Design review of a nanobody against a Gossypium pentacotripeptide-repeat region

The target is the pentacotripeptide-repeat region of a PRORP domain-containing protein from Gossypium: MLKGLCKTGNTGRAVRFLRLMESRGYEPNIVAYNTILDCLCKNGLLKEALDLFSEVKVKGIRPDIFTYTCLIHGMCFGPAGGGNKAFE

The starting nanobody, numbered sequentially rather than by an antibody scheme: QVQLQESGGGLVQAGGSLRLSCAASGRTSSIKPMAWFRQTPGKEREFVAAIRLSDGGTLYADSVKGRLTISRGNAKNTVSLQMNVLKPDDTAVYYCAAFSLEGSITPSYWGQGTQVTVSS

Here is the predicted structure of the unmutated complex.
């Protein structure tokens, strides 16, 4: 489901679908977050990816190596789109 | 083909400091961010810090924030990791890594690693 929305460029809808899952009692795991993070980074939305990453940390969900490599790979697509907040 | 060479590892007492360095050589034009990872025996490799070479933007793991600082070195395609207030838990092999646009989300290149040992 999430991968399909991301492939079609519907990143906003993918995030909304994640929110619906949460509101219905599903607790997203790191795999679900990594899927959306990867999608955001590949679509050049690094600021949005860093915001979502901050949420992962606030919720106590442990980032893994794929979480960080998605974000680092997002750095390849140009200057930071969302400023330097997550880089501090 | 890119070669990464780490230096600066060694033995240090808790509370001490070390500076690691990594230089990239070879066909470096495709390299974008460089990063440090570390690994202790029996555990998976863990992200430490990354820096985008073009503008110096950084990313840190929470476990090292405030104590370890990644920066661009004096030479092109060189990064360093300043390690302050070292703890025994920082003992690991530290690996330099480089990423390119052509690669997947995994690093395109890895160094051989440099051992950092922090004694109590």

All structures and effects on binding described here are computed, not measured.

In trial 1, the Leu59Thr variant looks, in the prediction, like a far worse binder than the starting design, which is the initial reference. Leu59, in the binder's CDR2, rests against target Phe87, whereas the threonine variant cannot be placed reliably on the target. The shorter, more polar side chain probably supplies too little hydrophobic surface, and leucine stays.

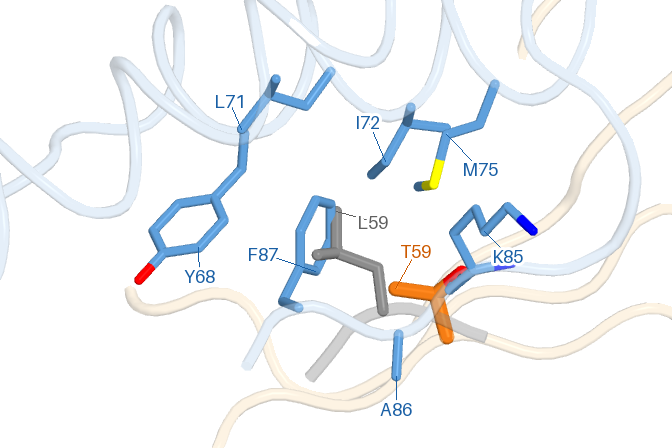
Leu59Thr, with the old side chain in gray, the new one in orange and target residues including Tyr68, Leu71, Met75 and Phe87 in blue. Throughout, dashed lines are the polar contacts of just the one model drawn; the text follows the consensus of the predictions, so the two can differ.

Trial 2, Lys32Gln, gives a predicted loss of affinity. Lys32 in CDR1 lies against target Cys76, and with glutamine there is no dependable model of the complex. Lysine's long aliphatic stem may suit this contact better than a shorter amide does. The edit is dropped.

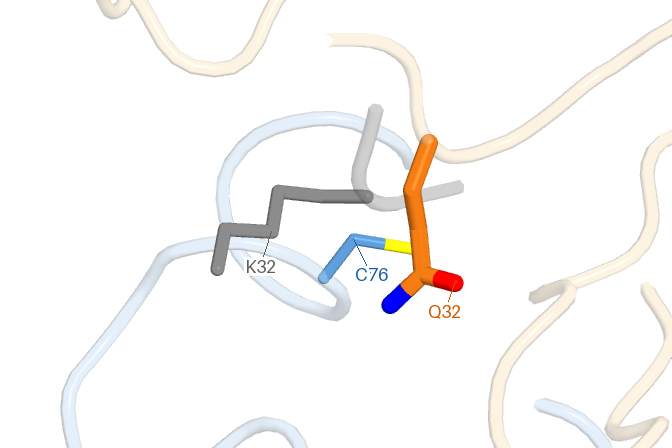
Lys32Gln beside target Cys76.

Trial 3 evaluates Thr58Ile, and the result is predicted to bind about as tightly as the reference. Thr58 in CDR2 only grazes target Ala86 and Phe87, and isoleucine finds no consistent partner. Added hydrophobic surface seems to have little to bury itself against here, so the reference stands.

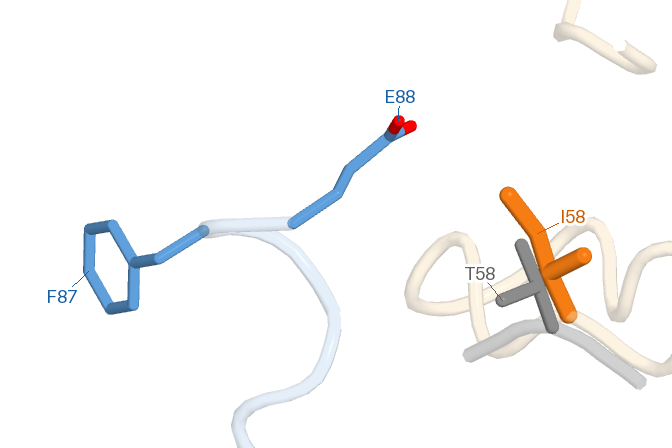
Thr58Ile with target Phe87 and Glu88.

In trial 4, there is reason to expect that Gly57Val makes binding neither stronger nor weaker. Gly57 in CDR2 brushes target Met75 and Phe87. With valine the binder shifts on the target and retains only the faint Met75 contact, suggesting that this short branched side chain lacks the reach to pack firmly. The edit is not kept.

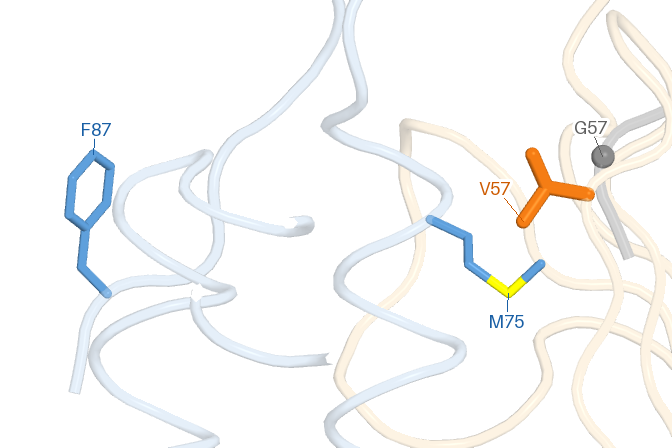
Gly57Val with target Met75 and Phe87.

The Leu59Pro variant of trial 5 is modelled as a worse binder than the reference. Where leucine meets target Phe87, proline leaves the binder without a trustworthy placement. Its ring shortens the side chain's reach and removes a backbone hydrogen-bond donor, either of which could unsettle this part of CDR2. Leucine is retained.

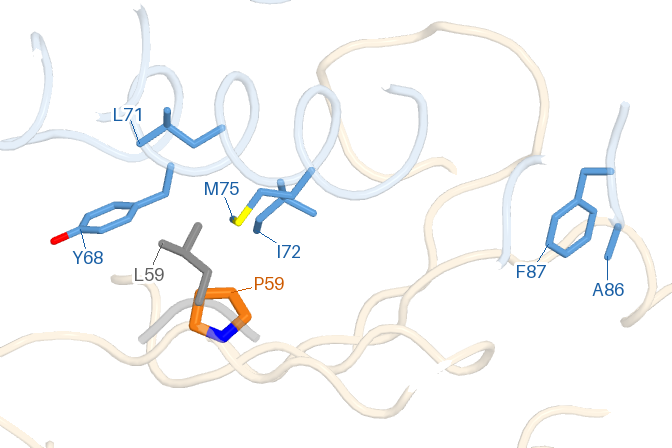
Leu59Pro among target Tyr68, Leu71, Ile72, Met75 and Phe87.

Trial 6, Gly57Leu, brings a predicted gain in affinity. Glycine's glancing contacts with target Met75 and Phe87 become firm packing, and the backbone of Leu57 forms a hydrogen bond with that of target Gly83. Leucine extends one carbon farther than valine, which plausibly lets it reach these hydrophobic side chains. This variant becomes the reference.

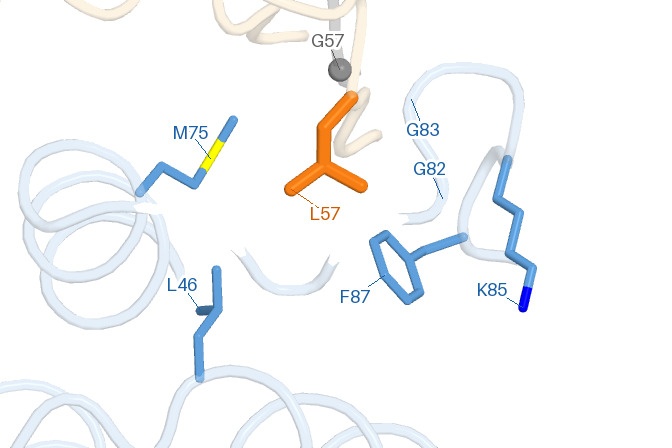
Gly57Leu with target Leu46, Met75, Gly83 and Phe87.

Trial 7 tests Pro33Tyr, and the resulting nanobody is predicted to bind far more loosely than the reference. Pro33 in CDR1 sits against Ile72, Met75 and Cys76 on a target helix. No reliable complex emerges with tyrosine, whose large ring probably cannot fit so close to the helix. The edit is discarded.

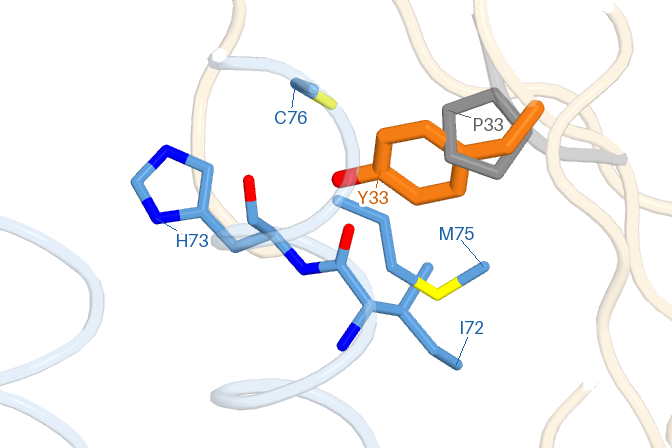
Pro33Tyr laid onto the earlier design's pose, with target Ile72, His73, Met75 and Cys76.

In trial 8, Leu59Phe is expected to make binding much weaker. In the current reference, binder Leu59 contacts target Tyr68 and Leu71; phenylalanine instead contacts Leu50, Leu71 and Met75. Binder Phe99 gains target Thr69, but binder Lys32, Arg52 and Leu57 lose their packing against target Cys76, Met75 and Phe87, respectively. The bulkier ring appears to be accommodated at the expense of the surrounding interface, and it is not adopted.

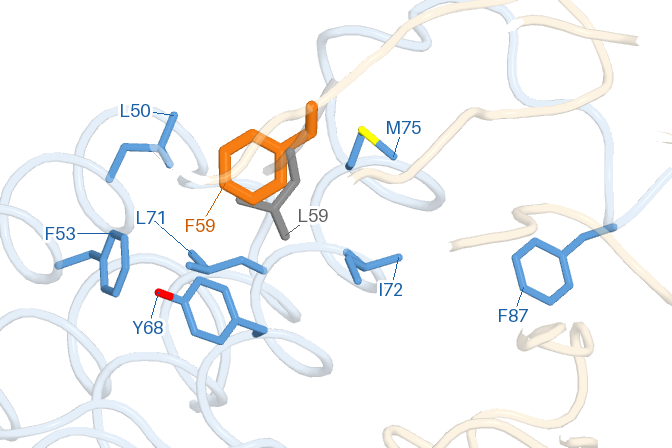
Leu59Phe with target Leu50, Tyr68, Leu71 and Met75.

In trial 9, the modelled Ile105Gln variant looks like neither a better nor a worse binder than the reference. Ile105 in CDR3 lies against target Thr69 and His73. Glutamine keeps both, adds Cys70 and hydrogen-bonds to target Asp38, while binder Arg52 picks up target Pro79. The cost of stripping water from the amide may cancel these additions. Isoleucine stays.

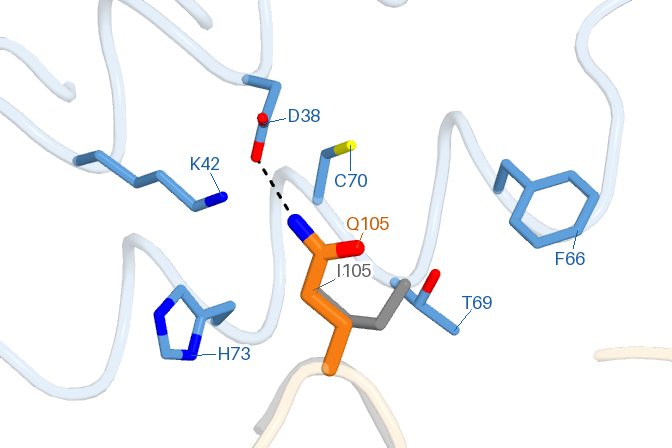
Ile105Gln with target Asp38, Thr69, Cys70 and His73.

Trial 10, Ser104Gly, yields a gain in computed affinity. This CDR3 position only skims target His73 before and after the edit, so the contacts do not explain the result. Glycine may allow a backbone conformation less comfortable for serine, though that is conjecture. The edit joins Gly57Leu in the reference.

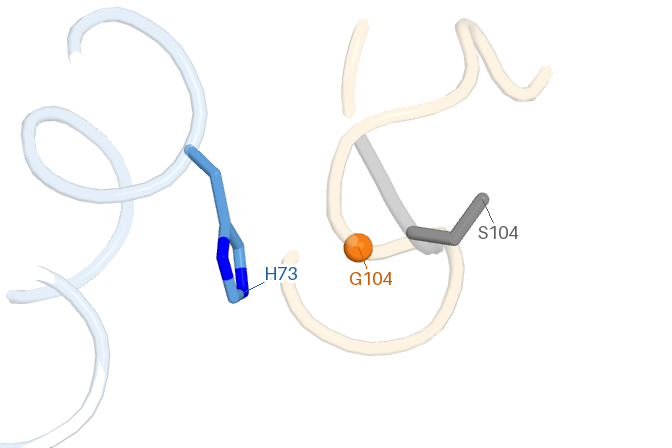
Ser104Gly beside target His73.

Trial 11 examines Lys32Ser, which produces a far looser predicted binder than the reference. Lysine's packing against target Cys76 dwindles to a marginal touch with serine. Together with the glutamine result, this suggests that the position needs lysine's length, although both edits also remove a positive charge. Lysine is kept.

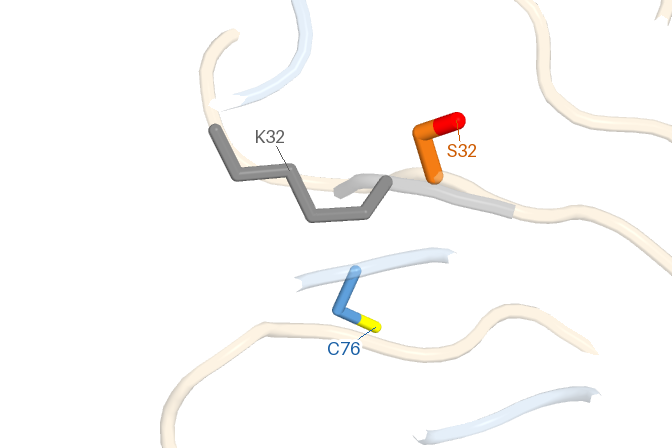
Lys32Ser beside target Cys76.

In trial 12, there is reason to expect that Pro33Val strengthens binding. Valine meets the same target residues as proline: Ile72, Met75 and Cys76. Elsewhere, binder Leu59 gains target Met75, and binder framework residue Phe37 loses target Thr69. A compact hydrophobic side chain without proline's backbone constraint may settle better against the helix. The edit is carried into the reference.

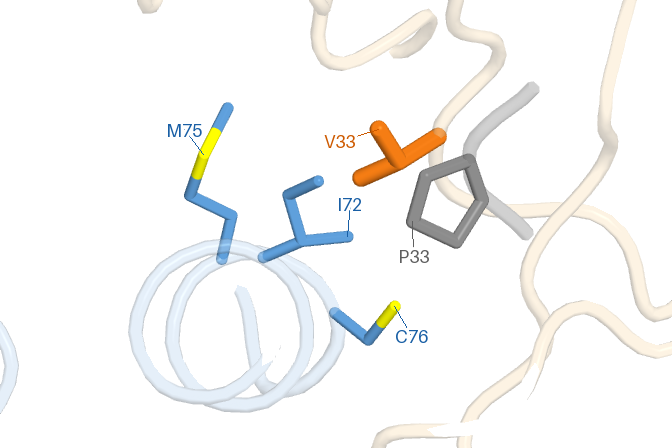
Pro33Val with target Ile72, Met75 and Cys76.

The Phe99Tyr variant of trial 13 looks like a far worse binder than the reference in the computation. Phe99 in CDR3 covers target Thr69 and Ile72, while tyrosine holds only Ile72. Binder Arg52 also loses the target loop residues Gly78 and Pro79, although binder Leu57 gains target Phe87 and binder Lys65 gains target Glu88. The added hydroxyl is probably hard to accommodate in this closely packed spot, and phenylalanine remains.

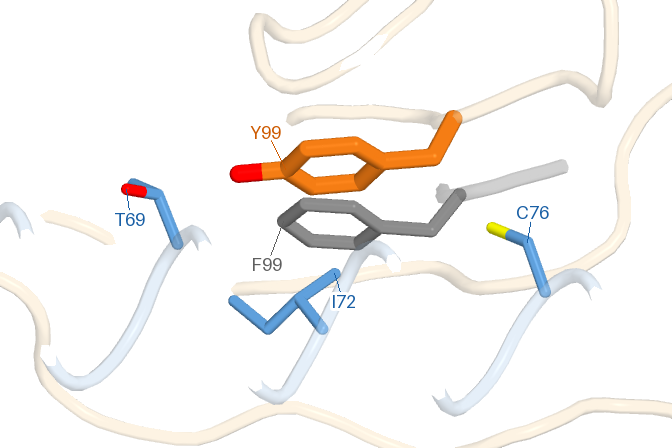
Phe99Tyr with target Thr69, Ile72 and Cys76.

Trial 14, Leu101Val, leaves predicted affinity about level. Both side chains at this CDR3 position lean on target Cys76 and Phe77, and the valine variant adds a backbone hydrogen bond to target His73. Either aliphatic residue seems sufficient to cover this end of the helix. The reference is unchanged.

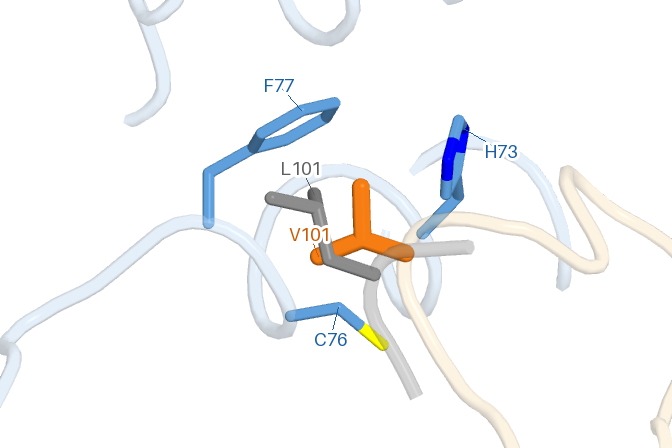
Leu101Val with target His73, Cys76 and Phe77.

Trial 15 evaluates Leu59Arg, and the result is predicted to bind much more loosely than the reference. Leucine by now nestles against target Tyr68, Leu71 and Met75. Arginine keeps only Met75 of these, reaches target Phe87 and hydrogen-bonds to the backbone of target Gly83 as the binder changes position. In the binder's framework, Phe37 gains target Thr69 and Ile72, Phe47 gains target Phe87, and Lys65 moves away from the like charge of target Lys57. However, binder Arg52 loses target Pro79, and binder Ile105 loses target Thr69. A long, charged side chain appears to be a poor match for leucine's hydrophobic patch, and the edit is rejected.

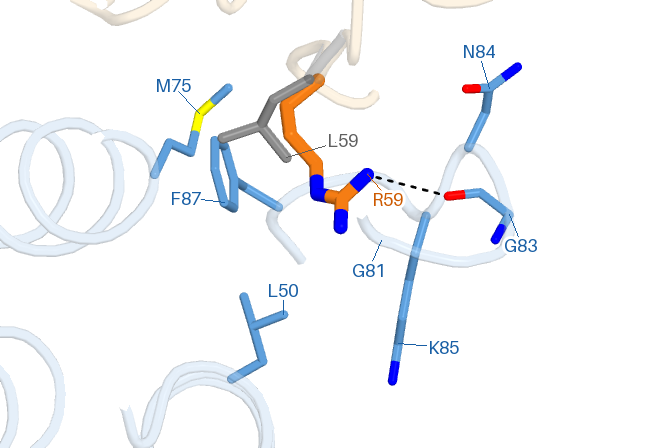
Leu59Arg, with the old binder laid onto the new pose, near target Met75, Gly83 and Phe87.

In trial 16, Val33Tyr is expected to weaken binding greatly. Valine fits against target Ile72, Met75 and Cys76, whereas the tyrosine variant has no convincing bound arrangement. Tyrosine thus fares poorly whether it replaces proline or valine, which again points to limited room. Valine stays.

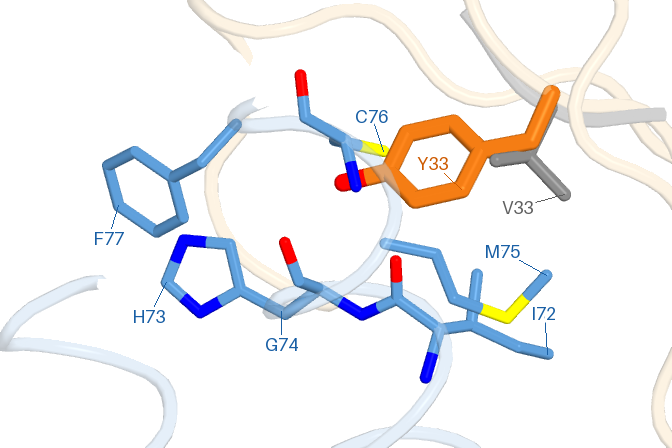
Val33Tyr laid onto the earlier design's pose, with target Ile72 through Phe77.

The best design overall is Pro33Val+Gly57Leu+Ser104Gly, which has a confidently modelled interface and is predicted to bind far better than the start.

Its sequence: QVQLQESGGGLVQAGGSLRLSCAASGRTSSIKVMAWFRQTPGKEREFVAAIRLSDGLTLYADSVKGRLTISRGNAKNTVSLQMNVLKPDDTAVYYCAAFSLEGGITPSYWGQGTQVTVSS

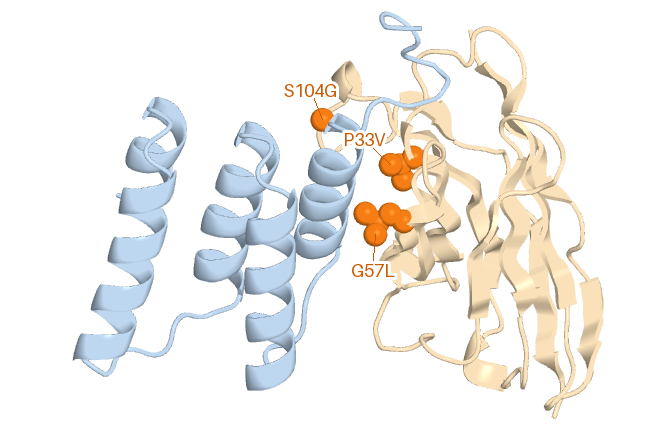
The whole final complex, with the target in pale blue, the binder in pale orange and the side chains that differ from the start as orange spheres.

The predictions favor a binder that covers the target's helical surface from Tyr68 to Phe77 with closely fitted, mostly hydrophobic side chains. Target Ile72 is met by binder Val33, Phe47, Ala50 and Phe99, target Met75 by binder Val33, Arg52, Leu57 and Leu59, and target Cys76 by binder Lys32, Val33 and Leu101. Binder Arg52 also hydrogen-bonds to the Met75 backbone, and binder Asp62 forms a salt bridge with target Lys57, though no trial edits either.

On the binder, the predictions favor compact valine at 33, leucine's reach at 57 and glycine at 104, alongside lysine at 32, leucine at 59 and phenylalanine at 99. There is latitude for isoleucine at 58, valine at 101 and glutamine at 105, although the new hydrogen bonds at the latter two bring no predicted gain. The edits to avoid are tyrosine at 33 or 99, shorter neutral residues at 32, and polar, charged, aromatic or backbone-constraining replacements for Leu59.